# Editing a minibinder against a MobA-like NTP transferase

How does a small protein grip a site where acidic, basic and greasy side chains sit together, many of them on loops? Polar groups that enter such an interface give up water and need new partners, while nonpolar groups need a close fit. That is the problem this MobA-like NTP transferase domain-containing protein from Gammaproteobacteria poses for a 71-residue minibinder.

Target sequence: MRALILAAGMGTRLRPHTNDKPKALVPLNNKPLLDYQLSVLRHAGIRDISLLTGYLAACFAPYRLSTIHNPDYANTNMVWSLFKARQLFDSKTDLLVCYGDIAYNDAVLSAVLQQTGPVVIAADRQWQSLWQLRMEDVLADAETFKMAPGSHKVVNLGQKITDLNQVQAQYIGLIKFRAASHQQVLSLYDQLPESQQRKMYMTDFIQHLINCDIEVNAALHNGGWLEVDTTTDLTIYSSHARQILRQP

Starting binder: SRRRRERYQGPLSREELLEQIRDEIRVAFRLAGGSLTPEQEEELVAKLRRLYPEFTEAEIRAQIAEYAARQ

Folding the sequences together gives this model.
């Protein structure tokens, strides 16, 4: 198993905290976000860890990790950044792709590692508890997530909702690409127009895989994660992060 | 939303900055139990002035007053 942490983003909504550091290095309770993930990954025995860098890439040098750079980070989205690391889709080693703005506990990672199928995504069944801390209206921010009846097979995600029945869980930003999926995933990406490659959301890319008959399975978990996008998120999590991230 | 984290990374518009200010105010009121003391209000104003130097103190206090009036 190899991990890639997507850490190219500018973190504009976290300014001034991101004026002098990339988003993944913004501290939560005096600990950089990246360090939360590295601790969990290493505890699970994942030692081959690379960073996808962009904004303020030199700040990661003390970590002495392998890096892959997106020089066009200011004008592209996370899917473009991911495929700067296409060499990691080597058909030999399973790839775990991690968003750089999340933290999670051992139980969340274990759910991803144990789930089967060519592509696995982590999703929180207890997402409403976290959204109620962060959002005034959870319906305004929540996105679709639907599994086929009686299975973990994802059929739809990432769309605007009109009611809560459309949200069986929330996707959190952990994707396992099994080695056997790598060539097909690369091929499906390469078929997209460059305008989509540069600008599509990761949920749009996952839906593209689903629409092209790649099985995408949910690794369902019950909380145990957080995401930091805004200064408000930092304010909330300063008092809640220990409880949210507590090991079961 | 997930779309919010994946959006274009350029400068935030004034309206997008106001949304963040309103969220900070909402969270500050919730953590304080539904209302702010004068001391808590001054702490919030000082914080929002640091985070959002594009906005005047008067503009920030107007957002706090607007939120308080809806409670």

All structures and binding changes here are computed, with nothing measured at the bench. Each candidate is made from, and compared with, the best design so far, called the parent sequence.

## E24F

Does E24F weaken or strengthen binding? It weakens predicted binding. In the binder's first helix, E24 hydrogen-bonds to target T231, T235 and the backbone of T232. Phenylalanine's side chain cannot make those bonds, which may explain the loss, though its own placement is uncertain.

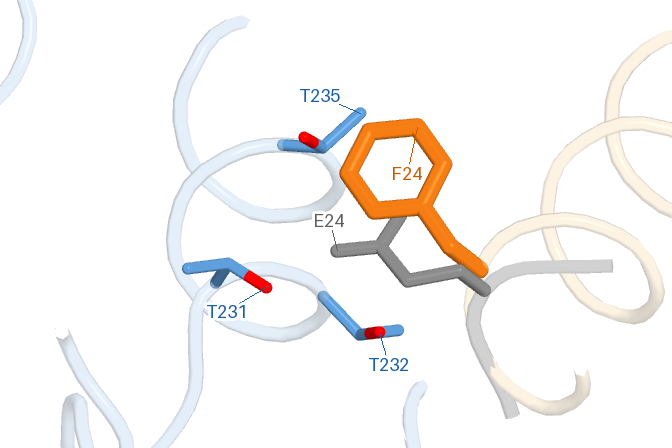
E24F beside target T231, T232 and T235, with the old side chain gray, the new one orange and target residues blue. Each close-up shows one of several predicted models, with close polar atoms joined by dashes; a bond that most other predictions lack is treated as absent in the text.

## L51Y

Will the target be bound less tightly after L51Y? No, far more tightly in the prediction, and the edit is carried forward. In the binder's second helix, leucine rests against target P16 and T231. Tyrosine keeps that contact, hydrogen-bonds to target H17 and bonds through its backbone to target R15. Either the ring or its hydroxyl could be responsible.

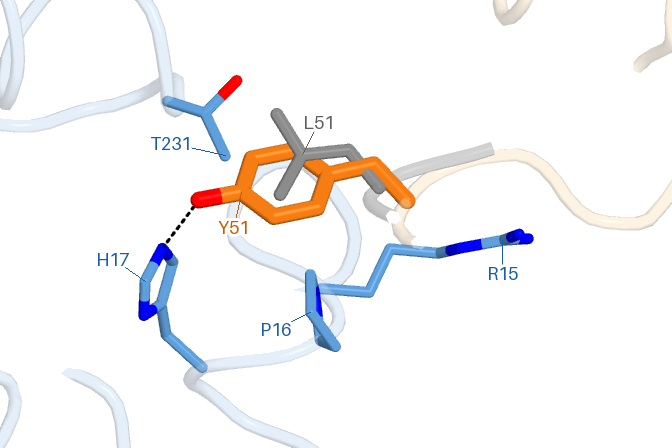
L51Y with target R15, P16, H17 and T231.

## R2T, R4Q, Q9A and Q20N

How does binding shift, if at all, with R2T, R4Q, Q9A and Q20N? The prediction shifts downward. In the binder's opening loop, T2 finds target E143 but lacks arginine's salt bridge to target E227. Binder Q4 keeps a backbone bond to target R13, while A9 loses its hold on target A74. In the first helix, N20 lets go of target R13. No single edit can be blamed.

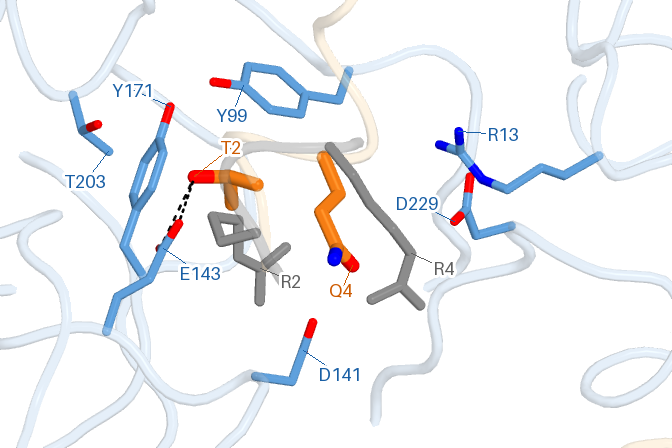
R2T and R4Q among target residues including R13, Y99, E143 and Y171.

## R26P

Is binding weaker or stronger with R26P? It is predicted to be weaker. Proline still touches target E136 but loses arginine's hydrogen bond to the backbone of target R134. Having no amide hydrogen, it may also disturb the binder's first helix.

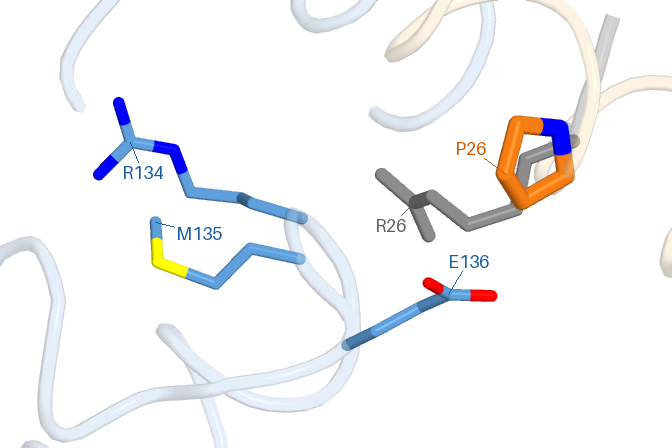
R26P beside target R134, M135 and E136.

## Y51V

Will Y51V loosen the binder's hold? Yes, modelled binding is far weaker. Valine reaches target P16 but gives up tyrosine's contacts with target R15, H17 and T231. It is probably too short to span this patch from the second helix.

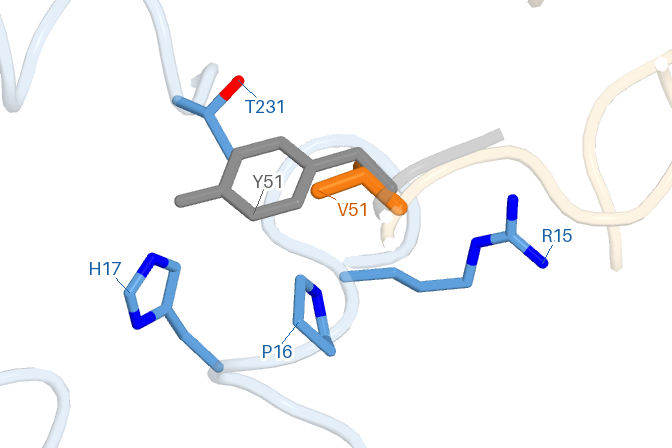
Y51V with target R15, P16, H17 and T231.

## Q9H

Which way does binding move with Q9H? The prediction hardly moves, and the parent sequence stays. On the binder's loop, glutamine lies against target A74, whereas histidine only grazes target A74 and T76 as the binder repositions. Glutamine seems to contribute little here.

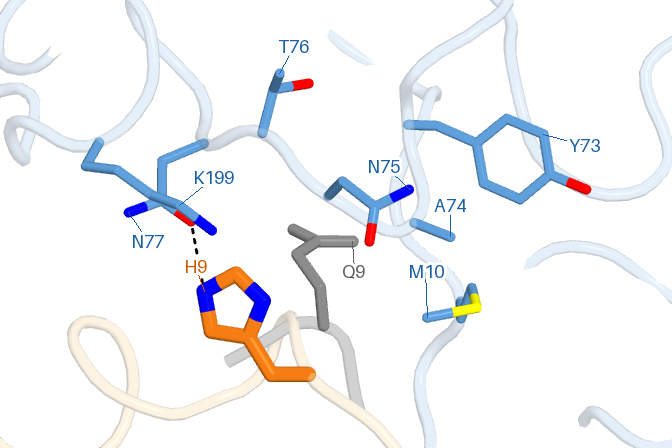
Q9H near target M10, A74, N75 and T76.

## E24Y

Does E24Y weaken or strengthen binding? It weakens computed binding. Tyrosine lies along target T231, T232 and T235 and hydrogen-bonds to the latter two, but glutamate's bond to T231 disappears. The binder also moves, and its R2 loses the salt bridge to target E227. Together with E24F, this suggests that a bulky ring fits poorly at this point in the first helix.

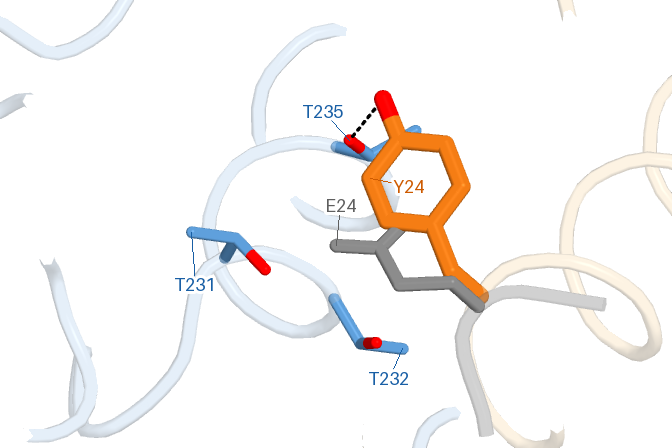
E24Y beside target T231, T232 and T235.

## Q9E

Will the target be held less tightly after Q9E? No, it is predicted to be held more tightly, so E9 joins the parent sequence. This loop residue trades contact with target A74 for hydrogen bonds to the backbone of target M10 and G11 and a salt bridge with target K23. Backbone amides in a glycine-rich loop often cradle anions, which likely favors a carboxylate.

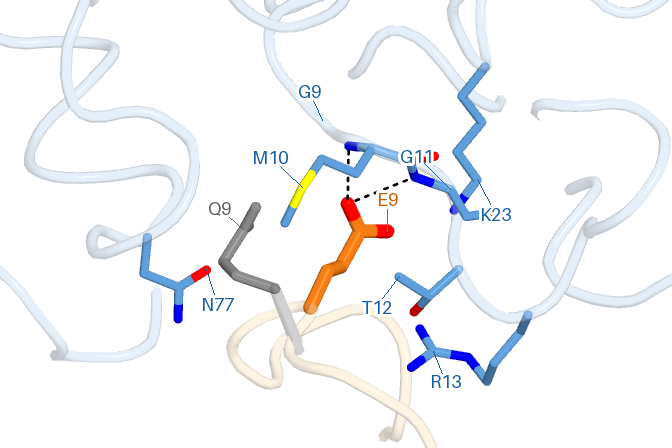
Q9E with target residues including M10, G11, T12 and K23.

## S1L, R2I, R7I and R30W

How does binding respond to S1L, R2I, R7I and R30W? Predicted binding falls steeply. In the binder's loop, L1 loses a hydrogen bond to target A140, I2 loses the salt bridge to target D204, and I7 leaves target Y201. In the first helix, W30 touches target L133 without bonding to its backbone. Stripping these polar groups together probably costs more than the greasy replacements return.

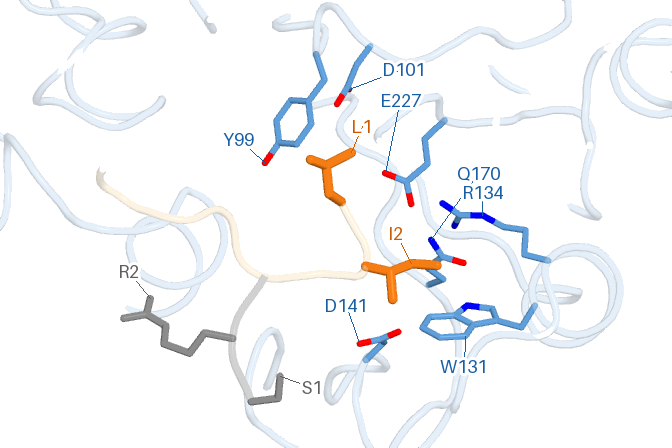
R2I and S1L near target D141, Q170 and E227, with the old binder laid onto the new pose.

## E9A

Does E9A make binding weaker or stronger? Weaker, the calculation says. Alanine touches target M10 but gives up the hydrogen bonds to target M10 and G11 and the pairing with target K23. This supports a role for the carboxylate on the binder's loop.

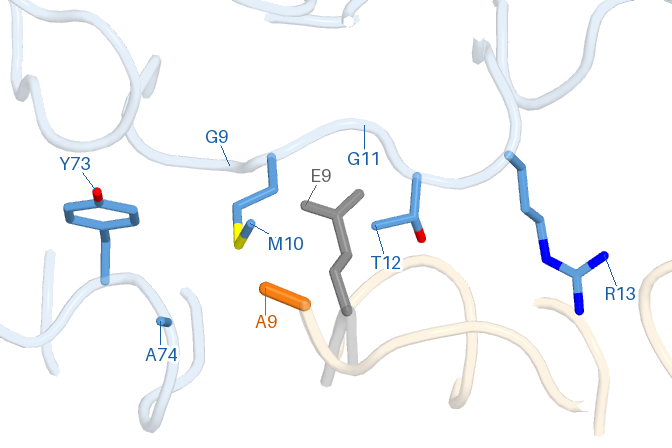
E9A beside target G9, M10, G11 and T12.

## E6Q

Will binding be looser after E6Q? Yes, it is expected to be looser. Binder E6, also in the opening loop, hydrogen-bonds with target N77, Y99, M202 and T203. Glutamine retains only a contact with target Y201. The side chains are similar in size, so the network appears to depend on the carboxylate's charge or its ability to accept hydrogen bonds.

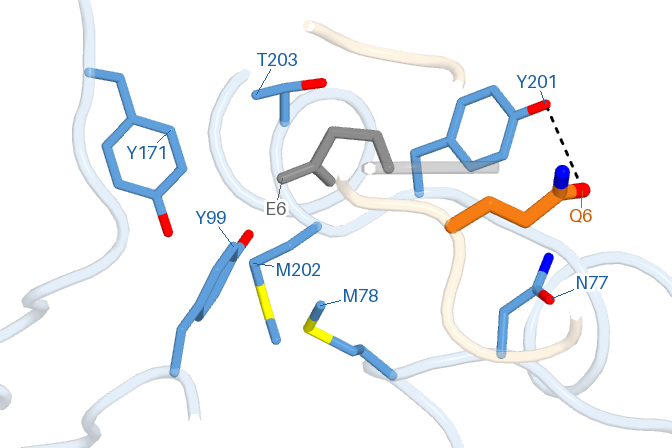
E6Q among target N77, Y99, Y201, M202 and T203.

## Y8F, Q20M, L31F and E66A

How does binding shift, if at all, with Y8F, Q20M, L31F and E66A? The prediction shifts upward, and all four edits are carried forward. On the binder's loop, F8 gives up a hydrogen bond to target A74 and lies along target A74, N75 and T76. In the first helix, M20 stays against target R13 without glutamine's hydrogen bond, and F31 settles onto target T235, which leucine only brushes. Position 66, in the third helix, has no lasting contact either way. Better nonpolar fit may explain the gain, but this candidate cannot apportion the credit.

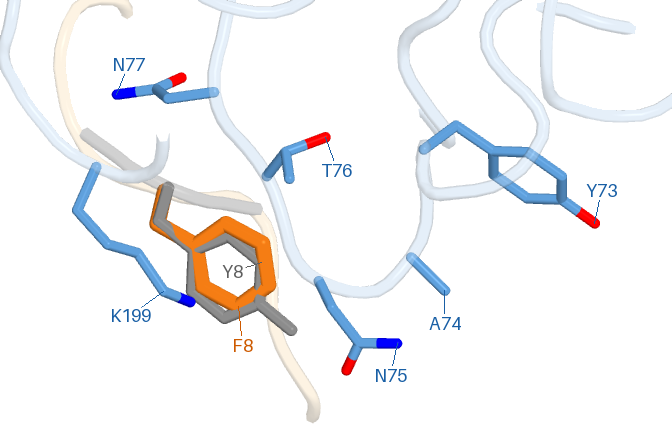
Y8F beside target Y73, A74, N75 and T76.

## M20Q

Does the reversal M20Q weaken or strengthen binding? It weakens predicted binding, so methionine matters in this parent sequence. Both side chains reach from the first helix to target R13, and the contacts do not explain the difference. Methionine may better suit the hydrocarbon stretch of that arginine.

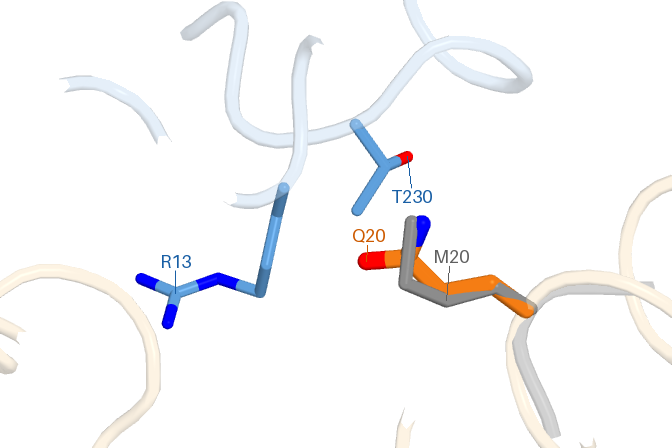
M20Q with target R13 and T230.

## F8M, E9Y, R30M and P53Q

Will the target be bound less tightly after F8M, E9Y, R30M and P53Q? Yes, modelled binding declines. The binder repositions, its M8 disengages, and its Y9 takes over the target stretch from A74 to N77, abandoning target M10, G11 and K23. Binder M30 swaps a hydrogen bond to target L133 for contact with target I236, while loop position 53 still only skims target R15. Losing the carboxylate is one plausible cause among several.

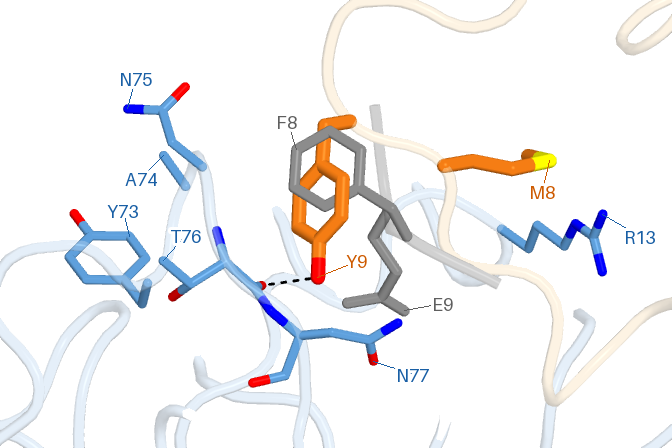
E9Y and F8M near target A74, N75, T76 and N77, with the old binder laid onto the new pose.

## Y51F

What happens to binding with Y51F? It holds about steady in the prediction, and tyrosine stays. Phenylalanine loses the hydrogen bond to target H17 but preserves the contacts with target R15, P16 and T231. Since leucine and valine both fare much worse than tyrosine, the ring seems to matter more than the hydroxyl.

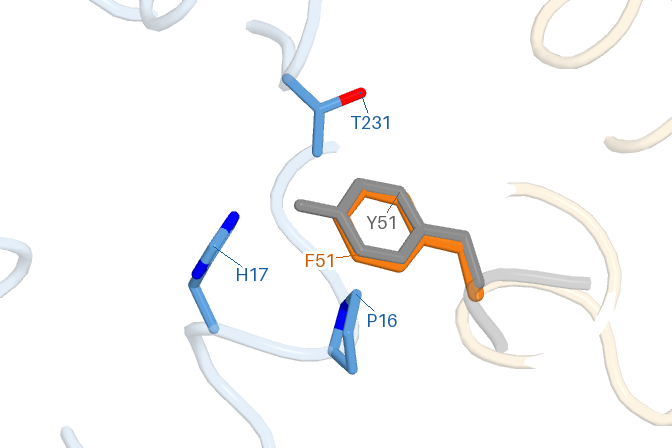
Y51F beside target P16, H17 and T231.

## R4N, R5W, M20E and E24H

Do R4N, R5W, M20E and E24H weaken or strengthen binding? They greatly weaken computed binding. In the binder's loop, N4 loses salt bridges to target D141 and D229, and W5 loses arginine's hold on target Y99, Y171, I172 and E227. The binder sits differently, with its first helix pairing E20 with target R13 and bonding H24 to target T231 and T232. Those contacts apparently cannot compensate, though no edit's share is isolated.

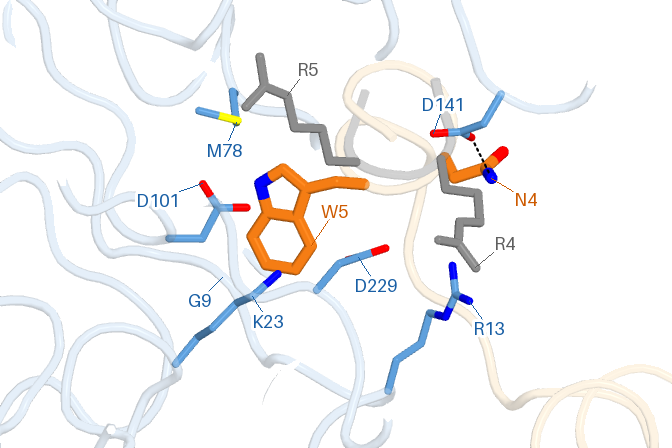
R5W and R4N among target residues including R13, D101, D141 and D229.

## E9D

Will E9D loosen the hold on the target? No, predicted binding is about equally tight, and glutamate stays. The shorter aspartate lacks the salt bridge to target K23, but keeps the bonds to target M10 and G11 and adds bonding to target T12. An acid that reaches this target loop appears to be enough.

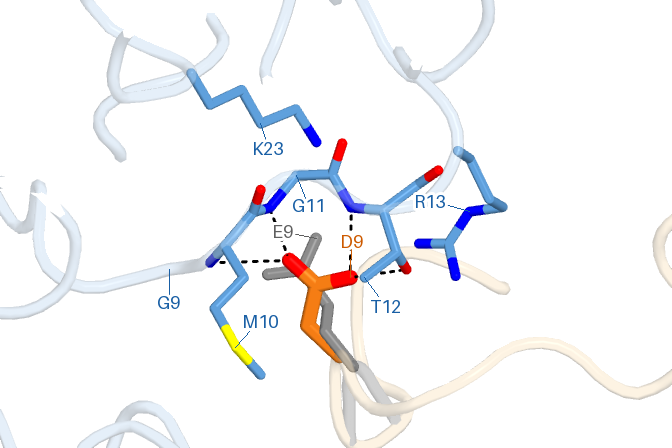
E9D with target M10, G11, T12 and K23.

## What this target wants from a binder

The best design carries Y8F, Q9E, Q20M, L31F, L51Y and E66A. It is predicted to bind far better than the start, with a confidently modelled interface.

Final binder: SRRRRERFEGPLSREELLEMIRDEIRVAFRFAGGSLTPEQEEELVAKLRRYYPEFTEAEIRAQIAAYAARQ

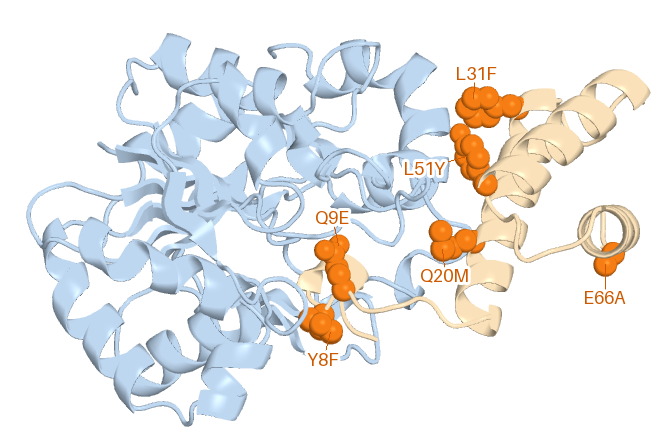
The final complex, with the target pale blue, the binder pale orange and side chains that differ from the start as orange spheres.

The predictions favor a charged opening loop on the binder. Position 6 prefers glutamate, facing target Y99, M202 and T203, and position 9 takes either acid against the backbone of target M10 and G11. Binder R2 through R5 pair with target D141, D204, E227 and D229. These arginines look worth keeping, although R3 is never edited and the others change only in groups.

On the binder's helices, the predictions favor tyrosine or phenylalanine at 51 against target P16 and T231, methionine at 20 against target R13, glutamate at 24 beside target T231 and T232, and arginine at 26 reaching the backbone of target R134. Binder F8 and F31 fit well, but have support only as part of a combined edit.

They disfavor smaller aliphatic side chains at binder position 51, bulky rings at 24, proline at 26, neutral replacements for the acids at 6 and 9, and removing several loop arginines at once.